Nanobody mutations at the interface with a PqqD family protein

The starting design is a 117-residue nanobody (VHH) modelled against a PqqD family protein from Microbacteriaceae. It lays its three CDR loops and part of its framework across the target's strands and an adjoining loop. All structures and effects described here are predictions from a structural model and have not been checked by experiment.

Target sequence: MTAEVLPVHHGEPAVPVRRAAALAIVDSDDRLVVLRLDDERCEPHVLRGTAIALWREIDGERSADAIIEALVERFDADFGTVRRDVLACLDTMRRTGLIEREQFGSP

Starting nanobody: QVQLQESGGGLVQAGGSLRLSCKASGILIEDLIVTWYRQAPGKERELVALIAPNGTEKTVDSVKGRFTISRDNVQNTVYLEMNNLKPEDTAVYYCNARDIYTLEDYWGQGTQVTVSS

This is the structural model for those sequences.
Amino acid sequence: MTAEVLPVHHGEPAVPVRRAAALAIVDSDDRLVVLRLDDERCEPHVLRGTAIALWREIDGERSADAIIEALVERFDADFGTVRRDVLACLDTMRRTGLIEREQFGSP
Amino acid sequence: QVQLQESGGGLVQAGGSLRLSCKASGILIEDLIVTWYRQAPGKERELVALIAPNGTEKTVDSVKGRFTISRDNVQNTVYLEMNNLKPEDTAVYYCNARDIYTLEDYWGQGTQVTVSS
Repeated sequence: MTAEVLPVHHGEPAVPVRRAAALAIVDSDDRLVVLRLDDERCEPHVLRGTAIALWREIDGERSADAIIEALVERFDADFGTVRRDVLACLDTMRRTGLIEREQFGSP
Repeated sequence: QVQLQESGGGLVQAGGSLRLSCKASGILIEDLIVTWYRQAPGKERELVALIAPNGTEKTVDSVKGRFTISRDNVQNTVYLEMNNLKPEDTAVYYCNARDIYTLEDYWGQGTQVTVSS
């Protein structure tokens, strides 16, 4: 019997991924439009496709690794591909202020 | 063809109240992200409050608890209810509406709010 359990993850303590606090989110058919209310220009950020699926998994409690595992299972997808895409998308979301940074003091 | 018309501005004493209206024509306001901005003389324009098609409402900290944004889909109008007004609220108030599909936006011409001390 081969146990195909989740990969063993070793590393630093898991930091929850959290959405930024001051956002307005508009759901529509094929996109989410996310607005940063702390941005004086309030520029819209459009999420499409798999970015929407990732966004919906961000609950403020799960780490990036936990989110990756959930998406791999939900879509029966290649782990390496999902991990790469999720980490890149999260990095973009951090740089554009849609999710909190991994700094000390962030819950 | 799309037009936004602001109204409800004027002169009011500190502590007073005003209700601004942003009436849309040529488009359904319920499908738009509607944002109130203000610009005081010599200052940059700043966001005040916003309401989204899904009903999400946000106000900035400087007016939180004093200003309320709301939408009336029958009148095709978004309101900004301003209470306990202060001299620092003096500005031209602009309504912006943004289409969530095209991301194109529309602006009103602005309405002056003047709060005397």

Numbering is sequential along each chain, with no antibody scheme. In CDR1, Ile33 rests on target Leu35. CDR2 covers the target's Ala24, Val26, Leu37 and Cys42 and hydrogen bonds to its Ile25 backbone, while framework Leu47 also meets target Cys42. CDR3 reaches target Val26, Ser28, Arg31, Val33, Pro44 and Val46. Each step mutates the nanobody and is compared with the parent sequence, meaning the best design so far.

Step 1. Arginine 98, which lies against target Pro44 from CDR3, is changed to leucine. Computed binding is about the same, and the parent sequence stays. Leucine keeps the Pro44 contact, suggesting that a nonpolar side chain can stand in for the arginine's stem. Nearby, binder Tyr101 leaves target Ser28, and binder Leu103 leaves target Val33 and Pro44.

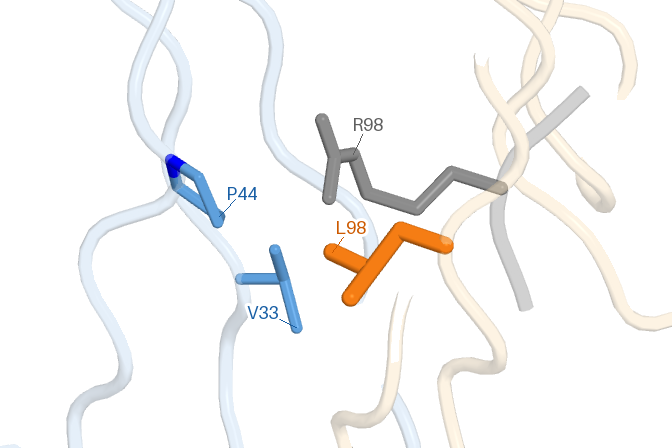
Arginine 98 to leucine near target Val33 and Pro44, with the old side chain in gray, the new one in orange and target residues in blue. These views use one predicted model apiece and draw its polar contacts as dashes; a bond that most other predictions lack is treated as absent in the text.

Step 2. Proline 53 to isoleucine in CDR2 is paired with leucine 103 to aspartate in CDR3. The proline touches target Val26, and the leucine sits on target Val33, Pro44 and Val46. The pair is predicted to impair binding and is dropped. The model cannot place this variant reliably. A charge on that nonpolar patch is plausibly costly, though losing the rigid proline may also matter.

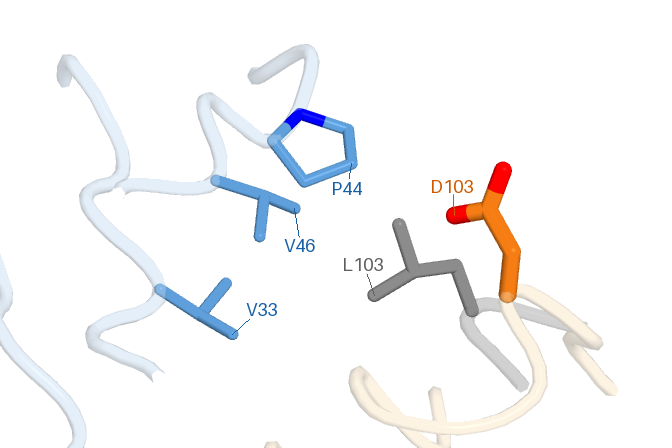
Leucine 103 to aspartate, overlaid on the parent pose, with target Val33, Pro44 and Val46.

Step 3. Arginine 98 to leucine, at target Pro44, returns with aspartate 105 to arginine, at a CDR3 position with no stable target contact. The modelled interaction gets stronger, and this becomes the parent sequence. Arg105 hydrogen bonds to the backbone of target Arg41 and Cys42, and framework Tyr37 to that of target Glu40. Leu98 stays on Pro44, while binder Leu103 loses target Val33. Since Leu98 alone is neutral, the gain points to Arg105, a long hydrogen bond donor that probably suits this acidic loop better than aspartate.

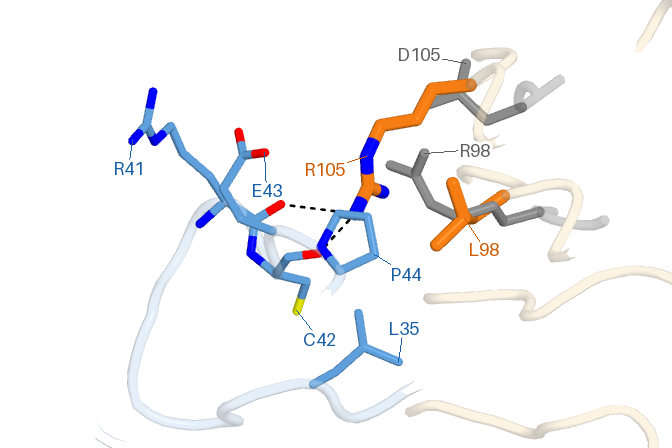
Aspartate 105 to arginine and arginine 98 to leucine, with target Leu35 and the Arg41 to Pro44 stretch.

Step 4. The mutation is lysine 58 to glycine, at a CDR2 position that leans on target Leu37. Computed binding goes down, so the lysine stays. Glycine only grazes Leu37. Binder Tyr37 loses its bond to target Glu40, and binder Tyr101 trades its backbone bond with target Arg31 for a hydrogen bond to Ser28. The cost may lie in these wider adjustments as much as in the missing side chain.

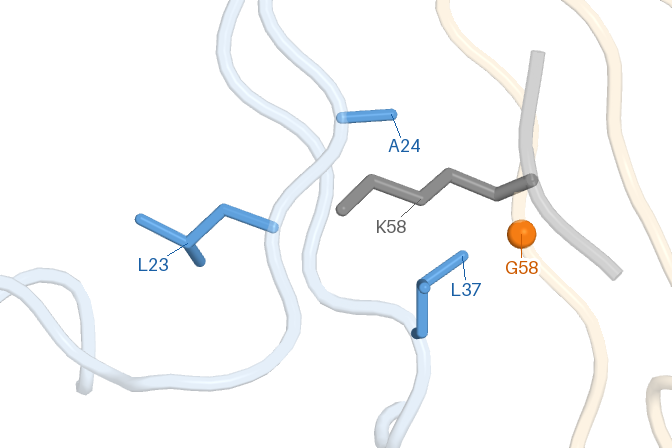
Lysine 58 to glycine beside target Leu23, Ala24 and Leu37.

Step 5. Asparagine 54 to methionine in CDR2 comes with tyrosine 101 to serine in CDR3. The asparagine hydrogen bonds to the target's Ile25 backbone, and the tyrosine's backbone bonds to target Arg31. Together they are expected to reduce affinity, and neither is kept. Met54 finds no lasting contact, while Ser101 retains the backbone bond. Either the lost Ile25 bond or the missing aromatic ring could be responsible.

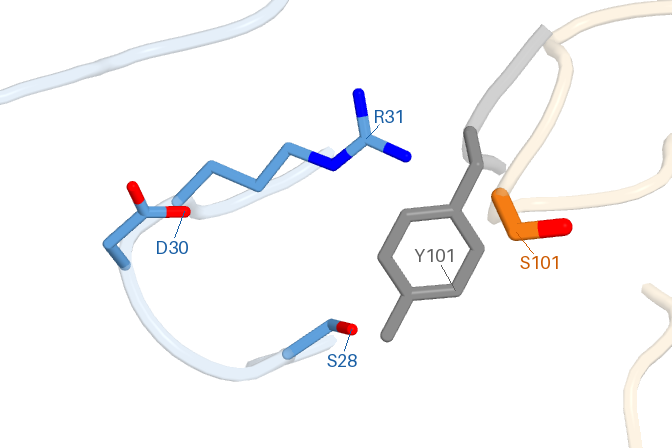
Tyrosine 101 to serine with target Ser28, Asp30 and Arg31.

Step 6. In CDR3, isoleucine 100, which contacts target Val26, becomes leucine. Predicted affinity hardly moves, and the parent sequence is retained. The pose shifts, with Leu100 spanning target Ala24, Val26, Val33 and Leu35. Binder Leu47 gains target Glu40, and binder Ala52 and Thr56 gain target Leu37. However, binder Ile33 and Pro53 come off Val26 and the Tyr37 bond to Glu40 breaks, so gains and losses seem to cancel.

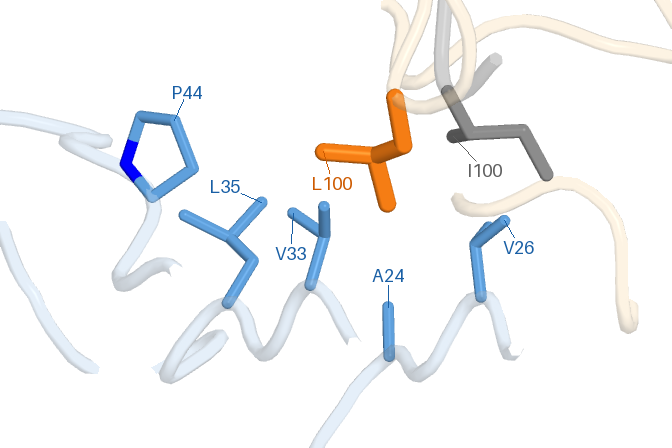
Isoleucine 100 to leucine, with the parent overlaid on the variant's pose, among target Ala24, Val26, Val33, Leu35 and Pro44.

Step 7. Leucine 98 to methionine and leucine 103 to isoleucine alter CDR3 where both residues meet target Pro44 and Leu103 also meets Val46. The combination is computed to be unfavorable and is set aside. Met98 adds target Leu35 to its Pro44 contact, and Ile103 keeps the leucine's partners, so the contacts do not explain the decline.

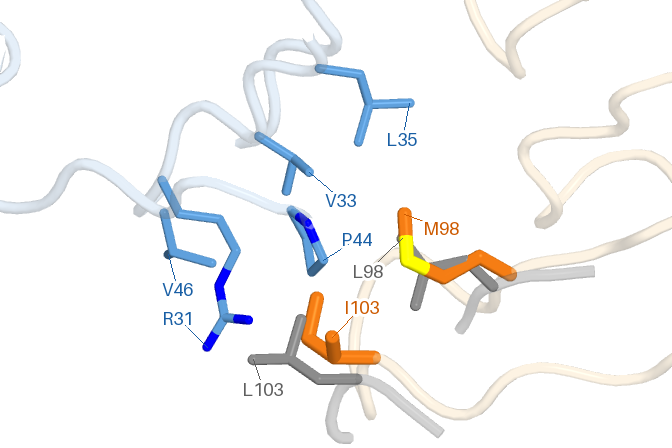
Leucine 103 to isoleucine and leucine 98 to methionine, with target Val33, Leu35, Pro44 and Val46.

Step 8. Leucine 50 to isoleucine, at target Leu37 in CDR2, is combined with leucine 98 to proline, at target Pro44. The modelled interaction is essentially unchanged, and neither is carried forward. Ile50 touches target Leu37 and Cys42, and Pro98 still meets Pro44. Binder Ile33 gains target Ala24 and Ile25, and binder Ala52 gains Ala24, perhaps offsetting the loss of the Tyr37 bond to target Glu40.

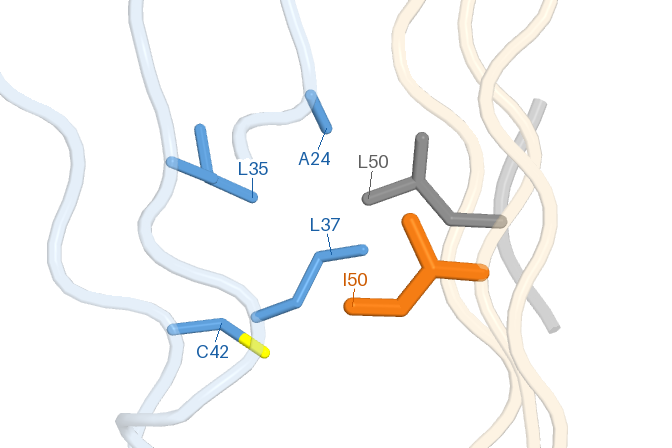
Leucine 50 to isoleucine with target Ala24, Leu35, Leu37 and Cys42.

Step 9. Isoleucine 33 to valine in CDR1 accompanies arginine 105 to proline. The isoleucine lies on target Val26 and Leu35, and the arginine bonds to the backbone of target Arg41 and Cys42. Computed binding goes down and the parent sequence stands. No dependable pose emerges. Proline cannot donate the arginine's hydrogen bonds and may distort CDR3, making it the likelier cause, though it is not tested alone.

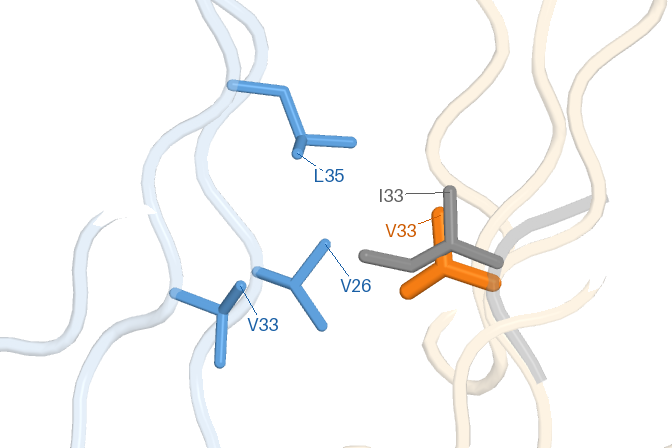
Isoleucine 33 to valine with target Val26, Val33 and Leu35.

Step 10. Tyrosine 101 to glutamine and arginine 105 to glutamine change the residues bonded to target Arg31 and to the target's Arg41 and Cys42 backbone, respectively. This is predicted to impair binding and is not adopted. The variant's placement is uncertain, so its contacts cannot be read. Glutamine offers neither the tyrosine's ring nor the arginine's reach and charge, and either loss could count.

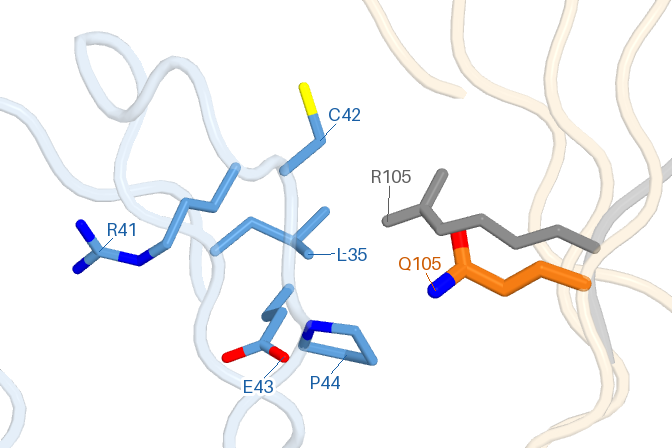
Arginine 105 to glutamine with target Leu35, Arg41, Cys42, Glu43 and Pro44.

Step 11. The same positions, with the same partners, now receive tyrosine 101 to aspartate and arginine 105 to tyrosine. The modelled interaction gets weaker, and both are discarded. Asp101 preserves the backbone bond to target Arg31. Tyr105 settles on target Pro44 without the arginine's hydrogen bonds, and binder Tyr37 loses its bond to target Glu40. A looser hold on that loop is a plausible reason, but Asp101 may contribute.

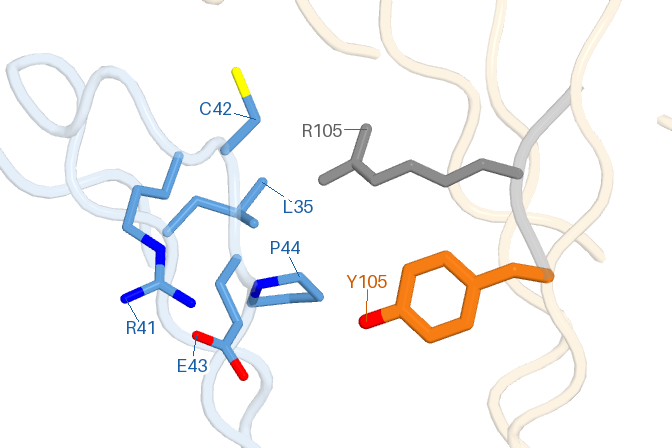
Arginine 105 to tyrosine with target Leu35, Arg41, Cys42, Glu43 and Pro44.

Step 12. Isoleucine 33 to valine, at target Val26 and Leu35, is paired this time with alanine 52 to leucine in CDR2, where the alanine only brushes Val26. The pair is expected to enhance affinity and enters the parent sequence. Val33 keeps only Leu35, while Leu52 covers target Ala24 and Val26. Binder Asn54 loses its bond to target Ile25. The larger leucine may cover this nonpolar strand better, with valine making room, but their shares cannot be separated.

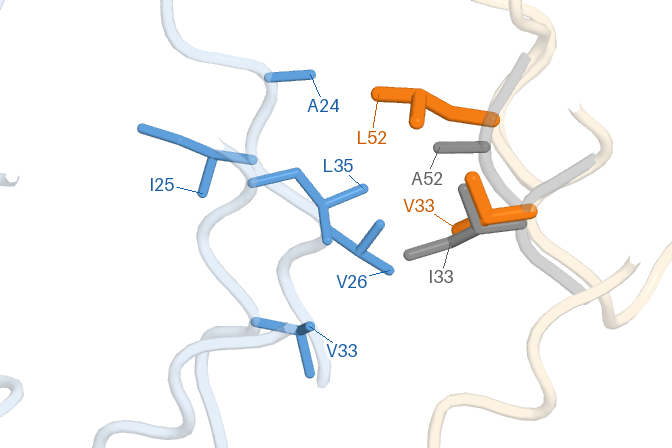
Isoleucine 33 to valine and alanine 52 to leucine over target Ala24, Ile25, Val26, Val33 and Leu35.

Step 13. Leucine 32, a CDR1 residue with no persistent target contact, is changed to tyrosine. Computed binding goes up by a large margin, giving a new parent sequence. Tyr32 makes no persistent contact either. Elsewhere, binder Tyr37 now presses on target Arg41 and Cys42, binder Arg105 loses its bond to Arg41, and binder Glu46 replaces Glu44 as the like charge near target Glu40. These changes do not readily explain so large a gain, which may arise indirectly through the shape of CDR1.

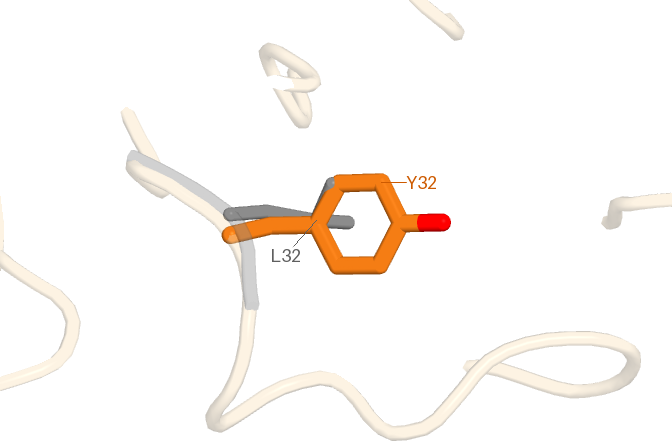
Leucine 32 to tyrosine, with no target residue near enough to be drawn.

Step 14. Lysine 58 to glycine is made in this newer background, where the lysine still rests on target Leu37. It is computed to be roughly neutral, and the lysine is kept. Glycine again scarcely reaches Leu37, but binder Leu50 gains target Leu35 and binder Leu52 gains target Ile25. That packing may compensate, so the lysine's value appears to depend on its neighbors.

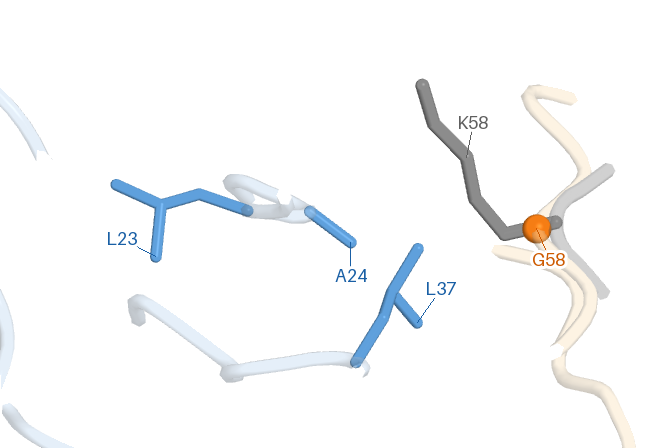
Lysine 58 to glycine in the newer background, with target Leu23, Ala24 and Leu37.

Step 15. Valine 33 to glutamine and proline 53 to serine replace residues that sit on target Leu35 and Val26, respectively. Computed binding goes down sharply, and both are rejected. The nanobody takes a different pose, with Gln33 against target Ala24 and Ile25 and hydrogen bonded to the Ile25 backbone. Ser53 has no stable partner. The new bond probably cannot repay the nonpolar packing given up, though neither mutation is isolated.

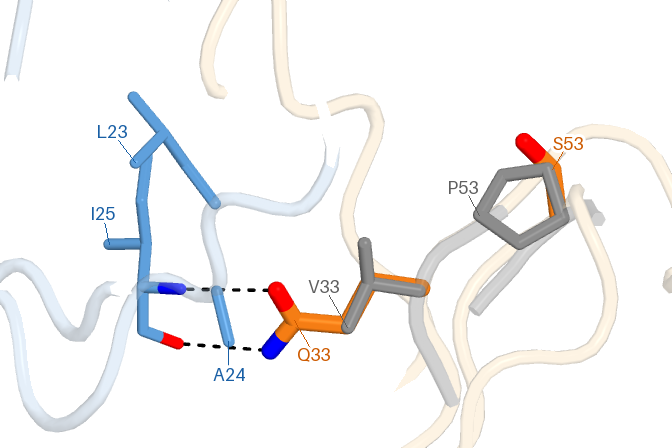
Valine 33 to glutamine and proline 53 to serine, with the parent overlaid on the variant's pose, near target Leu23, Ala24 and Ile25.

Step 16. Threonine 59, in faint contact with target Leu37 from CDR2, becomes isoleucine. Expected affinity stays level, as does the choice of parent sequence. Ile59 has no regular target contact, although neighboring Lys58 picks up target Ala24. The position seems too peripheral for a more hydrophobic side chain to help.

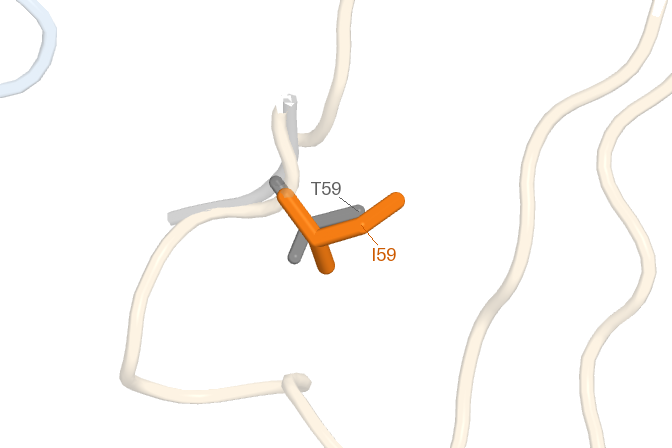
Threonine 59 to isoleucine, with no target residue in drawing range.

Step 17. Asparagine 54 to aspartate comes with tyrosine 101 to phenylalanine. The asparagine now has no steady partner, while the tyrosine hydrogen bonds to target Ser28, lies against Arg31 and bonds to it through the backbone. Predicted binding is little changed, and neither is taken up. Asp54 also stays clear of the target, and Phe101 keeps only the backbone bond, suggesting that the tyrosine's hydroxyl is dispensable.

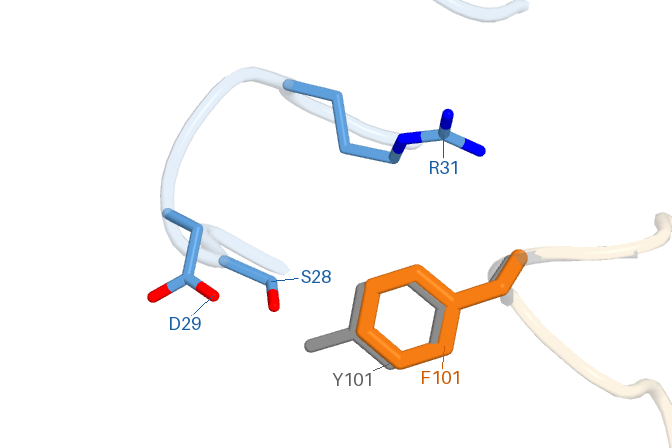
Tyrosine 101 to phenylalanine with target Ser28, Asp29 and Arg31.

The best design overall is the one from step 13: QVQLQESGGGLVQAGGSLRLSCKASGILIEDYVVTWYRQAPGKERELVALILPNGTEKTVDSVKGRFTISRDNVQNTVYLEMNNLKPEDTAVYYCNALDIYTLERYWGQGTQVTVSS

It carries leucine 32 to tyrosine, isoleucine 33 to valine, alanine 52 to leucine, arginine 98 to leucine and aspartate 105 to arginine. It is predicted to bind far better than the starting design, and its interface is modelled with confidence.

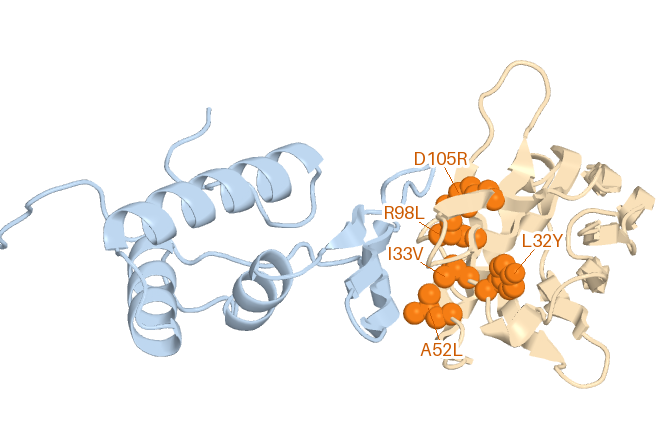
The final complex, with the target in pale blue, the nanobody in pale orange and side chains that differ from the start as orange spheres.

The predictions favor nonpolar cover for the target's hydrophobic surface. Binder Val33 sits on target Leu35, while binder Leu50, Leu52 and Pro53 share target Ala24, Val26 and Leu37. In CDR3, Ile100 covers target Val26 and Val33, Leu98 meets Pro44, and Leu103 meets Pro44 and Val46. Tyrosine is favored at binder position 32, although it has no steady contact with the target.

At the edges, the predictions favor hydrogen bonds involving the backbone. Binder Arg105 bonds to target Cys42, while framework Tyr37 and Leu47 pack on the same loop and bond to target Arg41 and Glu40, respectively. The backbones of binder Ile100 and Tyr101 engage target Arg31, and an aromatic residue appears preferable at 101.

The models argue against polar or charged residues at binder positions 33, 53 and 103, and against giving up Arg105 or the ring at 101, though all of these changes are seen only in pairs. Extra contacts alone do not reliably raise predicted affinity.